Interviewer: The starting design is an antibody Fv against a helix-turn-helix domain-containing protein from Eubacterium coprostanoligenes.

Target: MIFAIIRLANEVAYIKFDENLRAFRKQKEFSQEYLAEKMNVSRQTISKWENGTAMPDLKKLTDLATLFDVSMDELLGTKLTS

Starting design: VH: QVQLQESGPGLVKPSETLSLTCTVSGGSISNRKYYWGWIRQPPGKGLEWIGSIRSSGFTEYNPSLKSRVTISVDTSKNQFSLKMNSMTAADTAVYYCARLAWVIDDDDDGAGTYYLDYWGQGTLVTVSS VL: QSALTQPPSVSGAPGQRVAISCTGSSAFTGSAITVHWYQQLPRTAPKLLIYGNSKRPSGVPDRFSGSQSGTSASLVITGLQPEDEADYFCQSHDDDTDALVFGTGTKVTVL

The predicted pose of the binder on its target:
């Protein structure tokens, strides 16, 4: 059940996460290099996340949500409606 | 093979809004790995990126033009469009649409980047009173 | 200031080698660049010539080659042909704005 829920959220997140990450990074005026340093990953990893060719694990997703001061739903592009 | 074709008026009066459409054939605009962009070239001058859009509606704009540019996509028609407000003589140019593809070199320190693999043939837009 | 600077013109006789530089100012903060090249024949749209610094798309002759070192890139045309007379533009990213940036353009003249 948990893996099925995570997989479904990742499909939605894959559609929106890459665009949301890029938007949040630009809103904070972070370079890709600076975000990579903050996340302890390579700039190439940030580039792949923002292009949609790679997805961070749950731990990195949580760290991103904290760094940008947003909810997991805002980060993934999943919005709980009523 | 993917082909792009610009359409719209070739003459715009000063202060009015330019409206152009790019029709994509031989491929789908809905493939979200691509961006779809507008580029312009004043006669005898260099190339300037205006902005780009994904099929999701996510846009990126040239900061120098952002305040007066809107790019939109219509996936049901396999088209994307440019609107540019407050046109002046300095906006006279050939306007191109293009497909943006992504590349990254795993052996390089650099990030991935976008390049323009297919271009439309261009449409001249003249701003004249 | 986001700019990719190219020489305004270069020339060579048929069969010769020409090189076009593409040098960044503020667009190349911190890292090696990735540069793409476009050929624009007179009164035509630009056409992709080289991408990812050195990759040739199908149909581009191997006498066109690209390379990169630091914040500078180069397009080399060997065995120069009359049909190579065109404008050539480099393109990359501006790290400060994440915008696509074109070079100033180079006219290649075949003597």
């Amino acid at each position: 059940m948990i893996f099925a829920i995570i997989r479904l959220a990742n499909e939605v997140a894959y559609i929106k996460f890459d665009e949301n990450l890029r938007a949040f990074r630009k809103q904070k005026e972070f370079s890709q290099e600076y975000l990579a340093e903050k996340m302890n990953v390579s700039r190439q990893t940030i580039s792949k996340w923002e292009n949609g060719t790679a997805m961070p694990d749950l731990k990195k997703l949580t760290d991103l949500a904290t760094l940008f001061d947003v909810s997991m739903d805002e980060l993934l592009g999943t919005k709980l409606t009523s | 093979q993917v082909q792009l074709q610009e359409s719209g008026p070739g003459l715009v009066k000063p202060s009015e809004t330019l409206s152009l459409t790019c029709t994509v054939s031989g491929g789908s605009i809905s493939n979200r790995k691509y961006y779809w962009g507008w580029i312009r070239q004043p006669p005898g001058k260099g190339l300037e990126w205006i902005g780009s859009i994904r099929s999701s509606g996510f846009t990126e704009y040239n900061p120098s033009l952002k305040s007066r540019v809107t790019i939109s996509v219509d996936t049901s028609k396999n088209q994307f469009s440019l609107k540019m407000n407050s046109m002046t003589a300095a906006d006279t140019a050939v306007y191109y649409c293009a497909r943006l593809a992504w590349v990254i070199d795993d052996d390089d320190d650099g990030a991935g980047t976008y390049y323009l693999d297919y271009w439309g043939q261009g449409t001249l837009v003249t701003v004249s009173s | 200031q986001s700019a990719l600077t190219q020489p305004p013109s270069v020339s060579g006789a048929p069969g010769q080698r020409v090189a076009i530089s593409c040098t960044g100012s503020s667009a190349f903060t911190g890292s090696a660049i990735t540069v793409h090249w476009y050929q624009q024949l007179p009164r035509t749209a630009p056409k992709l010539l080289i991408y990812g610094n050195s990759k040739r798309p199908s149909g581009v002759p191997d006498r066109f080659s690209g390379s990169q070192s630091g914040t500078s890139a180069s397009l080399v045309i060997t065995g120069l042909q009359p049909e190579d007379e065109a404008d050539y533009f480099c393109q990359s990213h501006d790290d400060d704005t994440d915008a696509l940036v074109f070079g100033t353009g180079t006219k290649v003249t075949v003597l």

How does it sit?

Designer: CDR-H3 lies along the target helix bearing Arg43, Gln44, Ser47, Lys48 and Asn51. Nearby, H:Arg32 and H:Arg54 pair with Asp18 and Glu19, while CDR-L3 aspartates meet Arg25 and Arg43. H: and L: mark the binder's heavy and light chains, each numbered sequentially; unprefixed residues are the target's. All structures and binding effects here are computed, not measured.

Interviewer: What happens with H:W102F in CDR-H3, L:A32G in CDR-L1 and L:H93D in CDR-L3?

Designer: Together they are predicted to improve binding, and this variant becomes the parent, the best design so far. The smaller phenylalanine keeps tryptophan's contact with Ser47 and Asn51 but gives up Lys48 and Thr53. Neither light-chain position holds the target before or after, though L:Asp95 now nestles against Arg43. No single swap can take the credit.

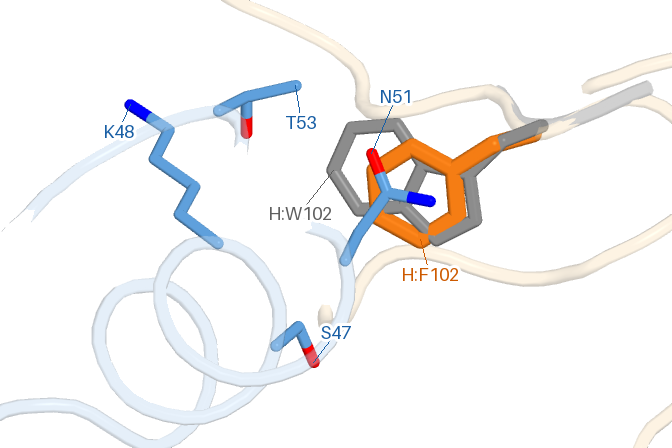
H:W102F beside Ser47, Lys48, Asn51 and Thr53, with the old side chain gray, the new one orange and target residues blue. Only one of the repeated predictions is pictured each time, with dashes for its possible hydrogen bonds; the discussion ignores those that don't recur across predictions.

Interviewer: How about H:Y35F in CDR-H1, with H:G110S and H:G112S in CDR-H3?

Designer: They are predicted to be very harmful. The glycines' backbone hydrogen bonds to Gln44 and Ser47 fade to glancing contacts, H:Ile104 leaves Gln44 and Lys48, and position 35 no longer brushes Arg22. Glycine permits backbone shapes that serine resists, which may matter in this loop.

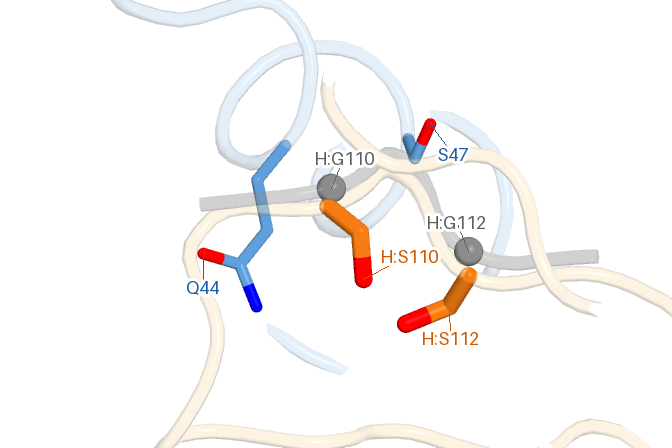
H:G112S and H:G110S beside Gln44 and Ser47.

Interviewer: And H:F102Y and H:Y114I in CDR-H3, plus L:S31N in CDR-L1?

Designer: This set is predicted to impair binding severely. Isoleucine cannot make H:Tyr114's hydrogen bond to Asn51, H:Tyr102 keeps Asn51 but loses Ser47, and L:Asn31 drops serine's faint touch on Glu33 and Arg43. H:Arg32 and H:Arg54 also lose their salt bridges to Glu19.

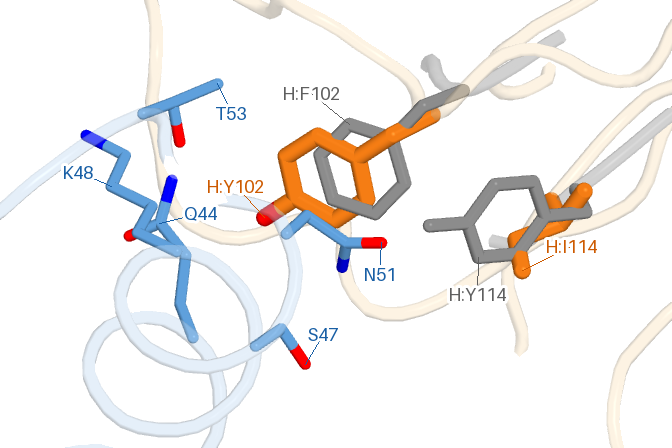
H:F102Y and H:Y114I with Gln44, Ser47, Lys48, Asn51 and Thr53.

Interviewer: What does H:L116F in CDR-H3 do alone?

Designer: It is predicted to be helpful, and joins the parent. Neither leucine nor phenylalanine holds the target, but L:Asp93 gains a salt bridge to Arg43. Perhaps the larger side chain adjusts how the loops sit together, an indirect effect the contacts cannot confirm.

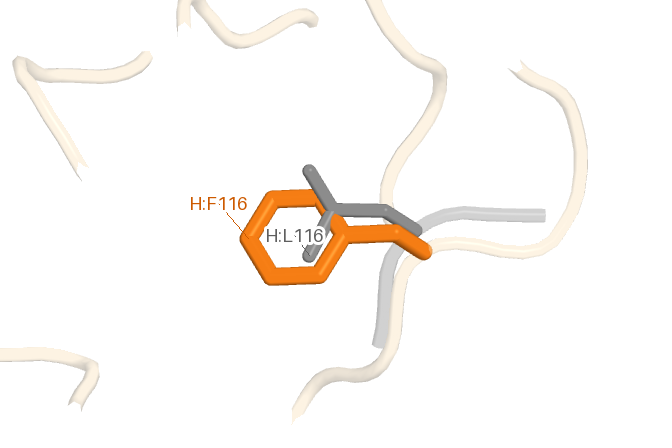
H:L116F, with no target residue close enough to be drawn.

Interviewer: What about H:R32I in CDR-H1, H:D108N in CDR-H3 and L:D95S in CDR-L3?

Designer: The combination is predicted to be highly harmful. Isoleucine still rests against Ile15 but loses arginine's hydrogen bond to that backbone and its salt bridges to Asp18 and Glu19. L:Asp95 pairs with Arg43 and hydrogen-bonds to the Gln32 and Glu33 backbone, whereas serine only skims the site. Position 108 loses a marginal Gln44 contact. A new bond from H:Asp106 to Gln44 apparently cannot compensate.

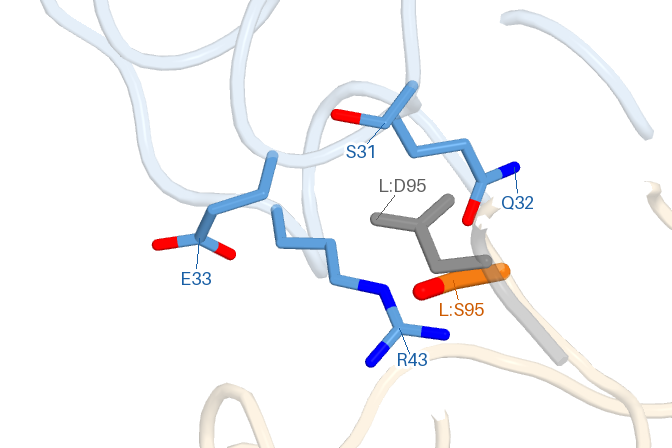
L:D95S beside Ser31, Gln32, Glu33 and Arg43.

Interviewer: And H:D106E, in CDR-H3?

Designer: That is predicted to be harmless but no real gain, so the parent stays. Its aspartate has no lasting contact, while the longer glutamate reaches Lys48. Salt bridges exposed to water often contribute little, which may apply here.

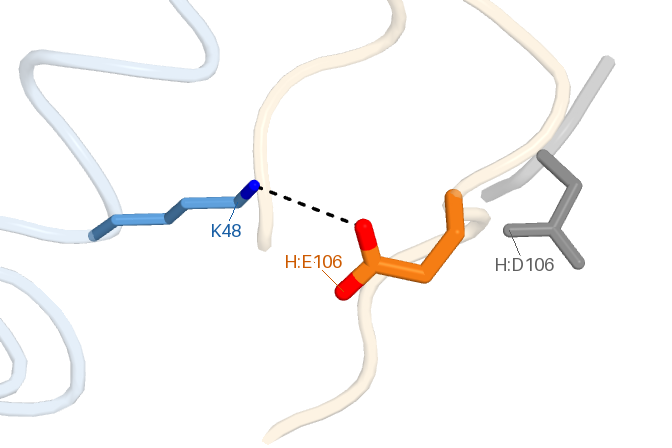
H:D106E near Lys48, with the old binder laid onto the new pose.

Interviewer: Suppose we combine H:S56D in CDR-H2, H:F102Y and L:D95G?

Designer: Binding is predicted to be badly impaired. The variant has no reliable placement, so I can only reason from the parent. There H:Ser56 hydrogen-bonds to Glu19, which might repel an aspartate. Glycine would remove L:Asp95's charge from Arg43, and tyrosine would add a hydroxyl near Ser47 and Asn51.

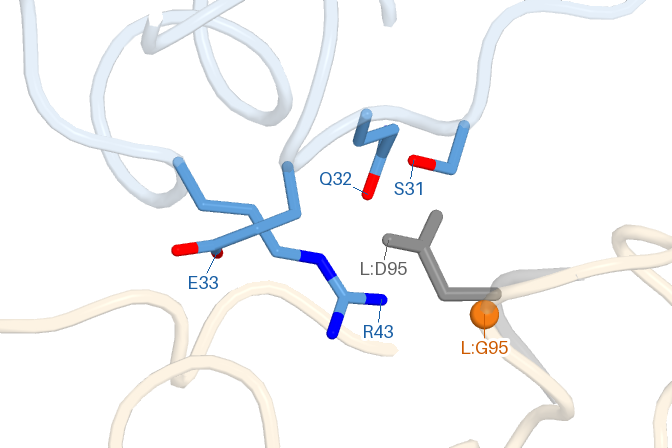
L:D95G with Ser31, Gln32, Glu33 and Arg43, the variant laid onto the parent's pose.

Interviewer: What does H:Y114I do by itself?

Designer: Even alone, it is predicted to be very harmful. Its hydrogen bond to Asn51 disappears, although H:Tyr35 picks one up. H:Arg54 loses the Asn51 backbone and sits near the like-charged Arg22, while the links from H:Gly110 to Gln44 and L:Asp93 to Arg43 break. I infer that tyrosine helps organize the surrounding interface.

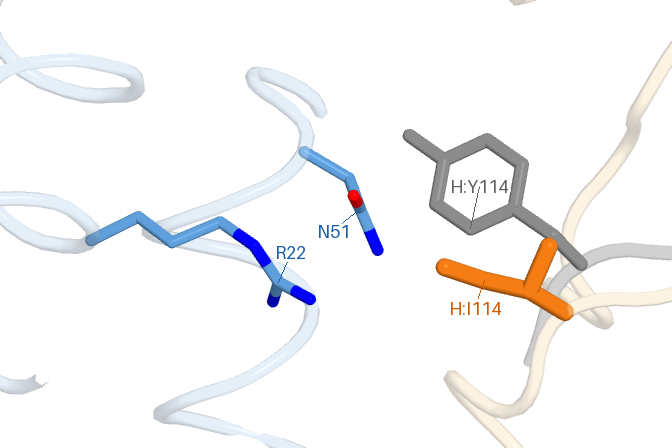
H:Y114I with Arg22 and Asn51.

Interviewer: How do H:R32F and the CDR-H3 swaps H:D105G and H:D109S fare?

Designer: They are predicted to impair binding greatly, and no dependable arrangement emerges. Phenylalanine cannot supply arginine's positive charge to Asp18 and Glu19. The parent's aspartates only graze Gln44, but replacing them could also reshape the loop.

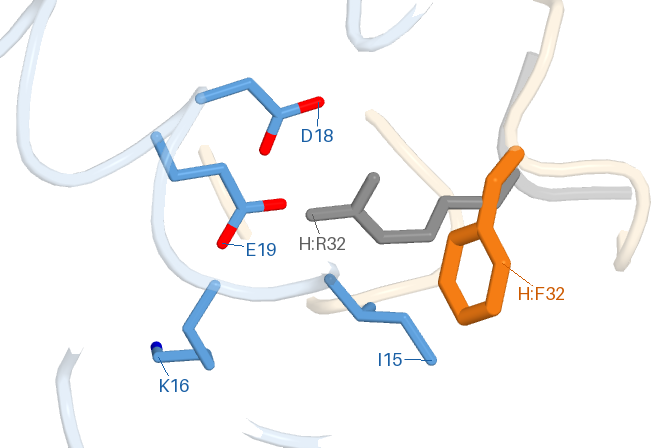
H:R32F with Ile15, Lys16, Asp18 and Glu19.

Interviewer: And H:F102L, H:Y114F and L:D95S?

Designer: This variant is predicted to be strongly harmful. Leucine keeps Asn51 but not Ser47. H:Phe114, lacking the hydroxyl, hardly reaches Asn51, and L:Ser95 loses Arg43 and the backbone bonds. H:Ile104 and H:Gly110 lose their holds too, suggesting that CDR-H3 loosens.

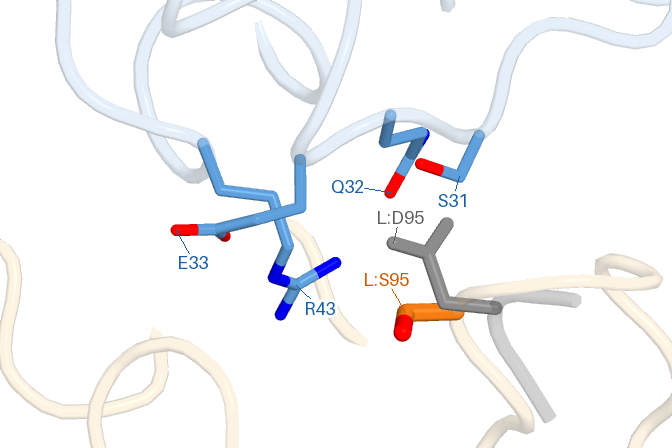
L:D95S with Ser31, Gln32, Glu33 and Arg43.

Interviewer: What if L:D95S is the only swap?

Designer: It is predicted to impair binding, though less than the combinations containing it. Serine stays loosely near Ser31, Gln32 and Arg43, without the salt bridge or backbone hydrogen bonds, while L:Asp98 gains a salt bridge to Lys26. Aspartate probably suits this spot because its carboxylate can both accept backbone hydrogen bonds and pair with arginine.

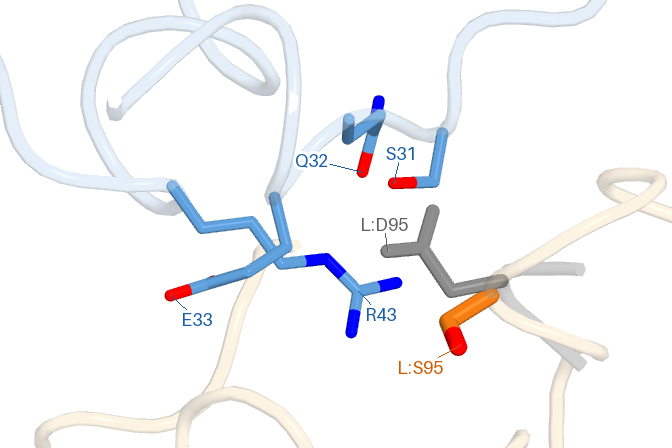
L:D95S as the sole swap, beside Ser31, Gln32, Glu33 and Arg43.

Interviewer: What about H:A111D and H:Y114D in CDR-H3, with L:D98S in CDR-L3?

Designer: They are predicted to be severely harmful, leaving the binder's position uncertain. In the parent, H:Ala111 lies against Arg43, H:Tyr114 bonds to Asn51, and L:Asp98 pairs with Arg22 and Arg25. Serine would forfeit that pairing, and the new aspartates might be costly to bury.

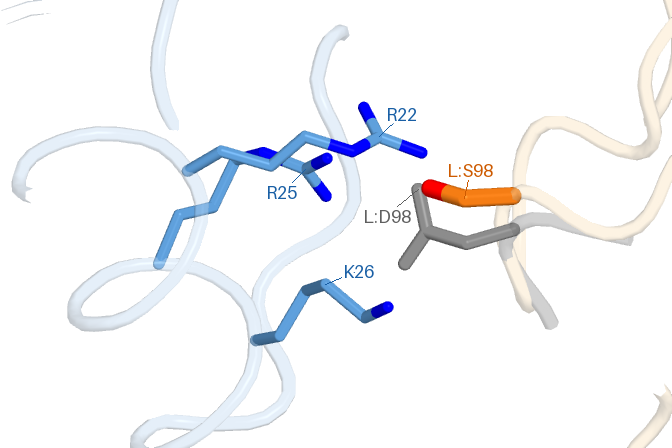
L:D98S with Arg22, Arg25 and Lys26, the variant laid onto the parent's pose.

Interviewer: And H:D106K with the CDR-L3 swaps L:T97V and L:D98Y?

Designer: These are predicted to impair binding. Positions 106 and 97 make no lasting contact either way. L:Tyr98 lies against Lys26, Glu29 and Phe30 and bonds to the Glu29 backbone, but gives up the Arg22 and Arg25 salt bridges. L:Asp93 also loses Arg43. The added surface seemingly does not repay the lost charge pairing.

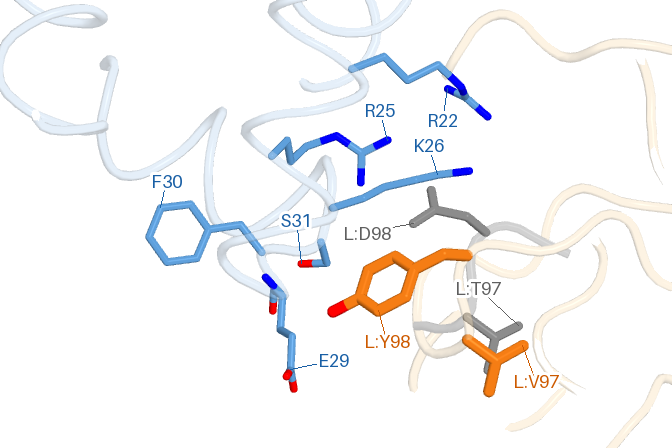
L:D98Y and L:T97V with Arg22, Arg25, Lys26, Glu29, Phe30 and Ser31.

Interviewer: How does H:F102Y do with H:G112Y and L:D98A?

Designer: The trio is predicted to be very harmful, with no trustworthy binding geometry. A bulky ring at 112 could crowd the backbone's approach to Ser47, where H:Phe102 also sits in the parent. Alanine cannot pair with Arg22 or Arg25.

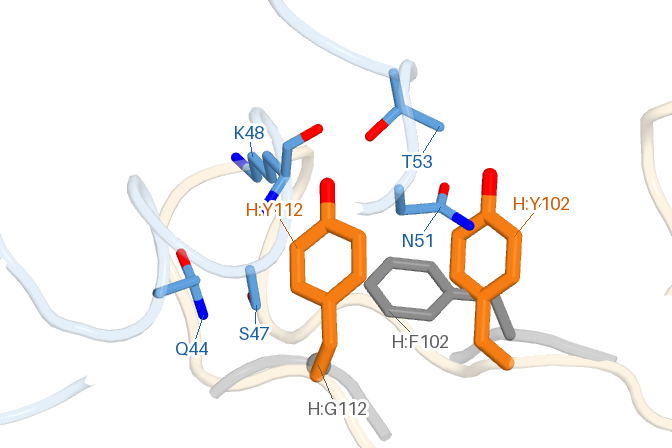
H:G112Y and H:F102Y with Gln44, Ser47, Lys48, Asn51 and Thr53, the variant laid onto the parent's pose.

Interviewer: And H:G112K, H:Y114T and L:D98G?

Designer: Binding is predicted to be sharply impaired, again without a credible placement. Lysine would bring bulk and positive charge to a helix already carrying Arg43 and Lys48. Threonine is probably too short to replace tyrosine at Asn51, and glycine removes the acid facing Arg22 and Arg25.

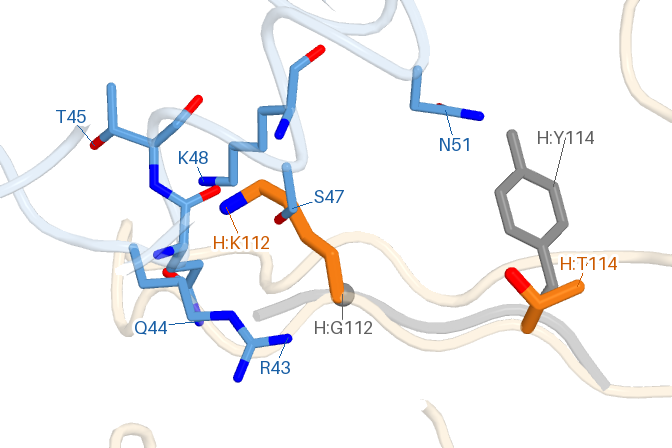
H:G112K and H:Y114T with Arg43, Gln44, Thr45, Ser47, Lys48 and Asn51, the variant laid onto the parent's pose.

Interviewer: Which design comes out best?

Designer: The parent carrying H:W102F, H:L116F, L:A32G and L:H93D. It is predicted to bind far better than the start, with moderate confidence in the modelled interface.

Final design: VH: QVQLQESGPGLVKPSETLSLTCTVSGGSISNRKYYWGWIRQPPGKGLEWIGSIRSSGFTEYNPSLKSRVTISVDTSKNQFSLKMNSMTAADTAVYYCARLAFVIDDDDDGAGTYYFDYWGQGTLVTVSS VL: QSALTQPPSVSGAPGQRVAISCTGSSAFTGSGITVHWYQQLPRTAPKLLIYGNSKRPSGVPDRFSGSQSGTSASLVITGLQPEDEADYFCQSDDDDTDALVFGTGTKVTVL

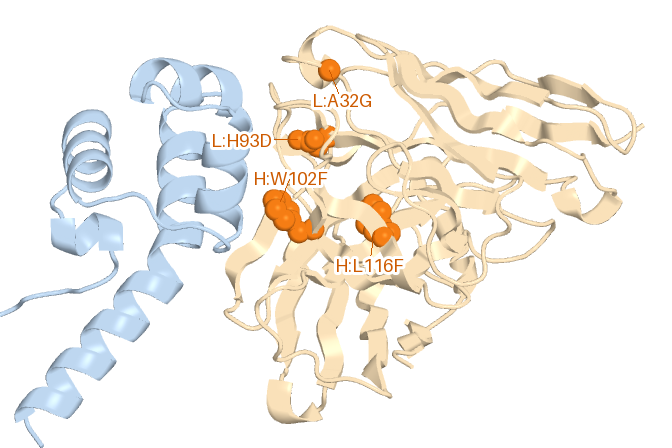
The whole final complex, target pale blue and binder pale orange, with side chains that differ from the start as orange spheres.

Interviewer: So what does this target want from a binder?

Designer: The predictions favor charges matched patch by patch: H:Arg32 and H:Arg54 facing Asp18 and Glu19, H:Glu60 and L:Asp98 facing the Arg22, Arg25 and Lys26 cluster, and L:Asp93 and L:Asp95 facing Arg43. Along the Gln44 to Asn51 stretch, they favor a close-fitting CDR-H3, with glycines at 110 and 112, nonpolar H:Phe102 and H:Ile104, and H:Tyr114 bonding to Asn51, with H:Phe116 behind the interface.

Single swaps support H:Tyr114, L:Asp95 and H:Phe116; the other preferences rest on combinations or contacts alone. The predictions argue against neutralizing the paired charges, enlarging those glycines or replacing that tyrosine, and against assuming that an extra salt bridge means a better design.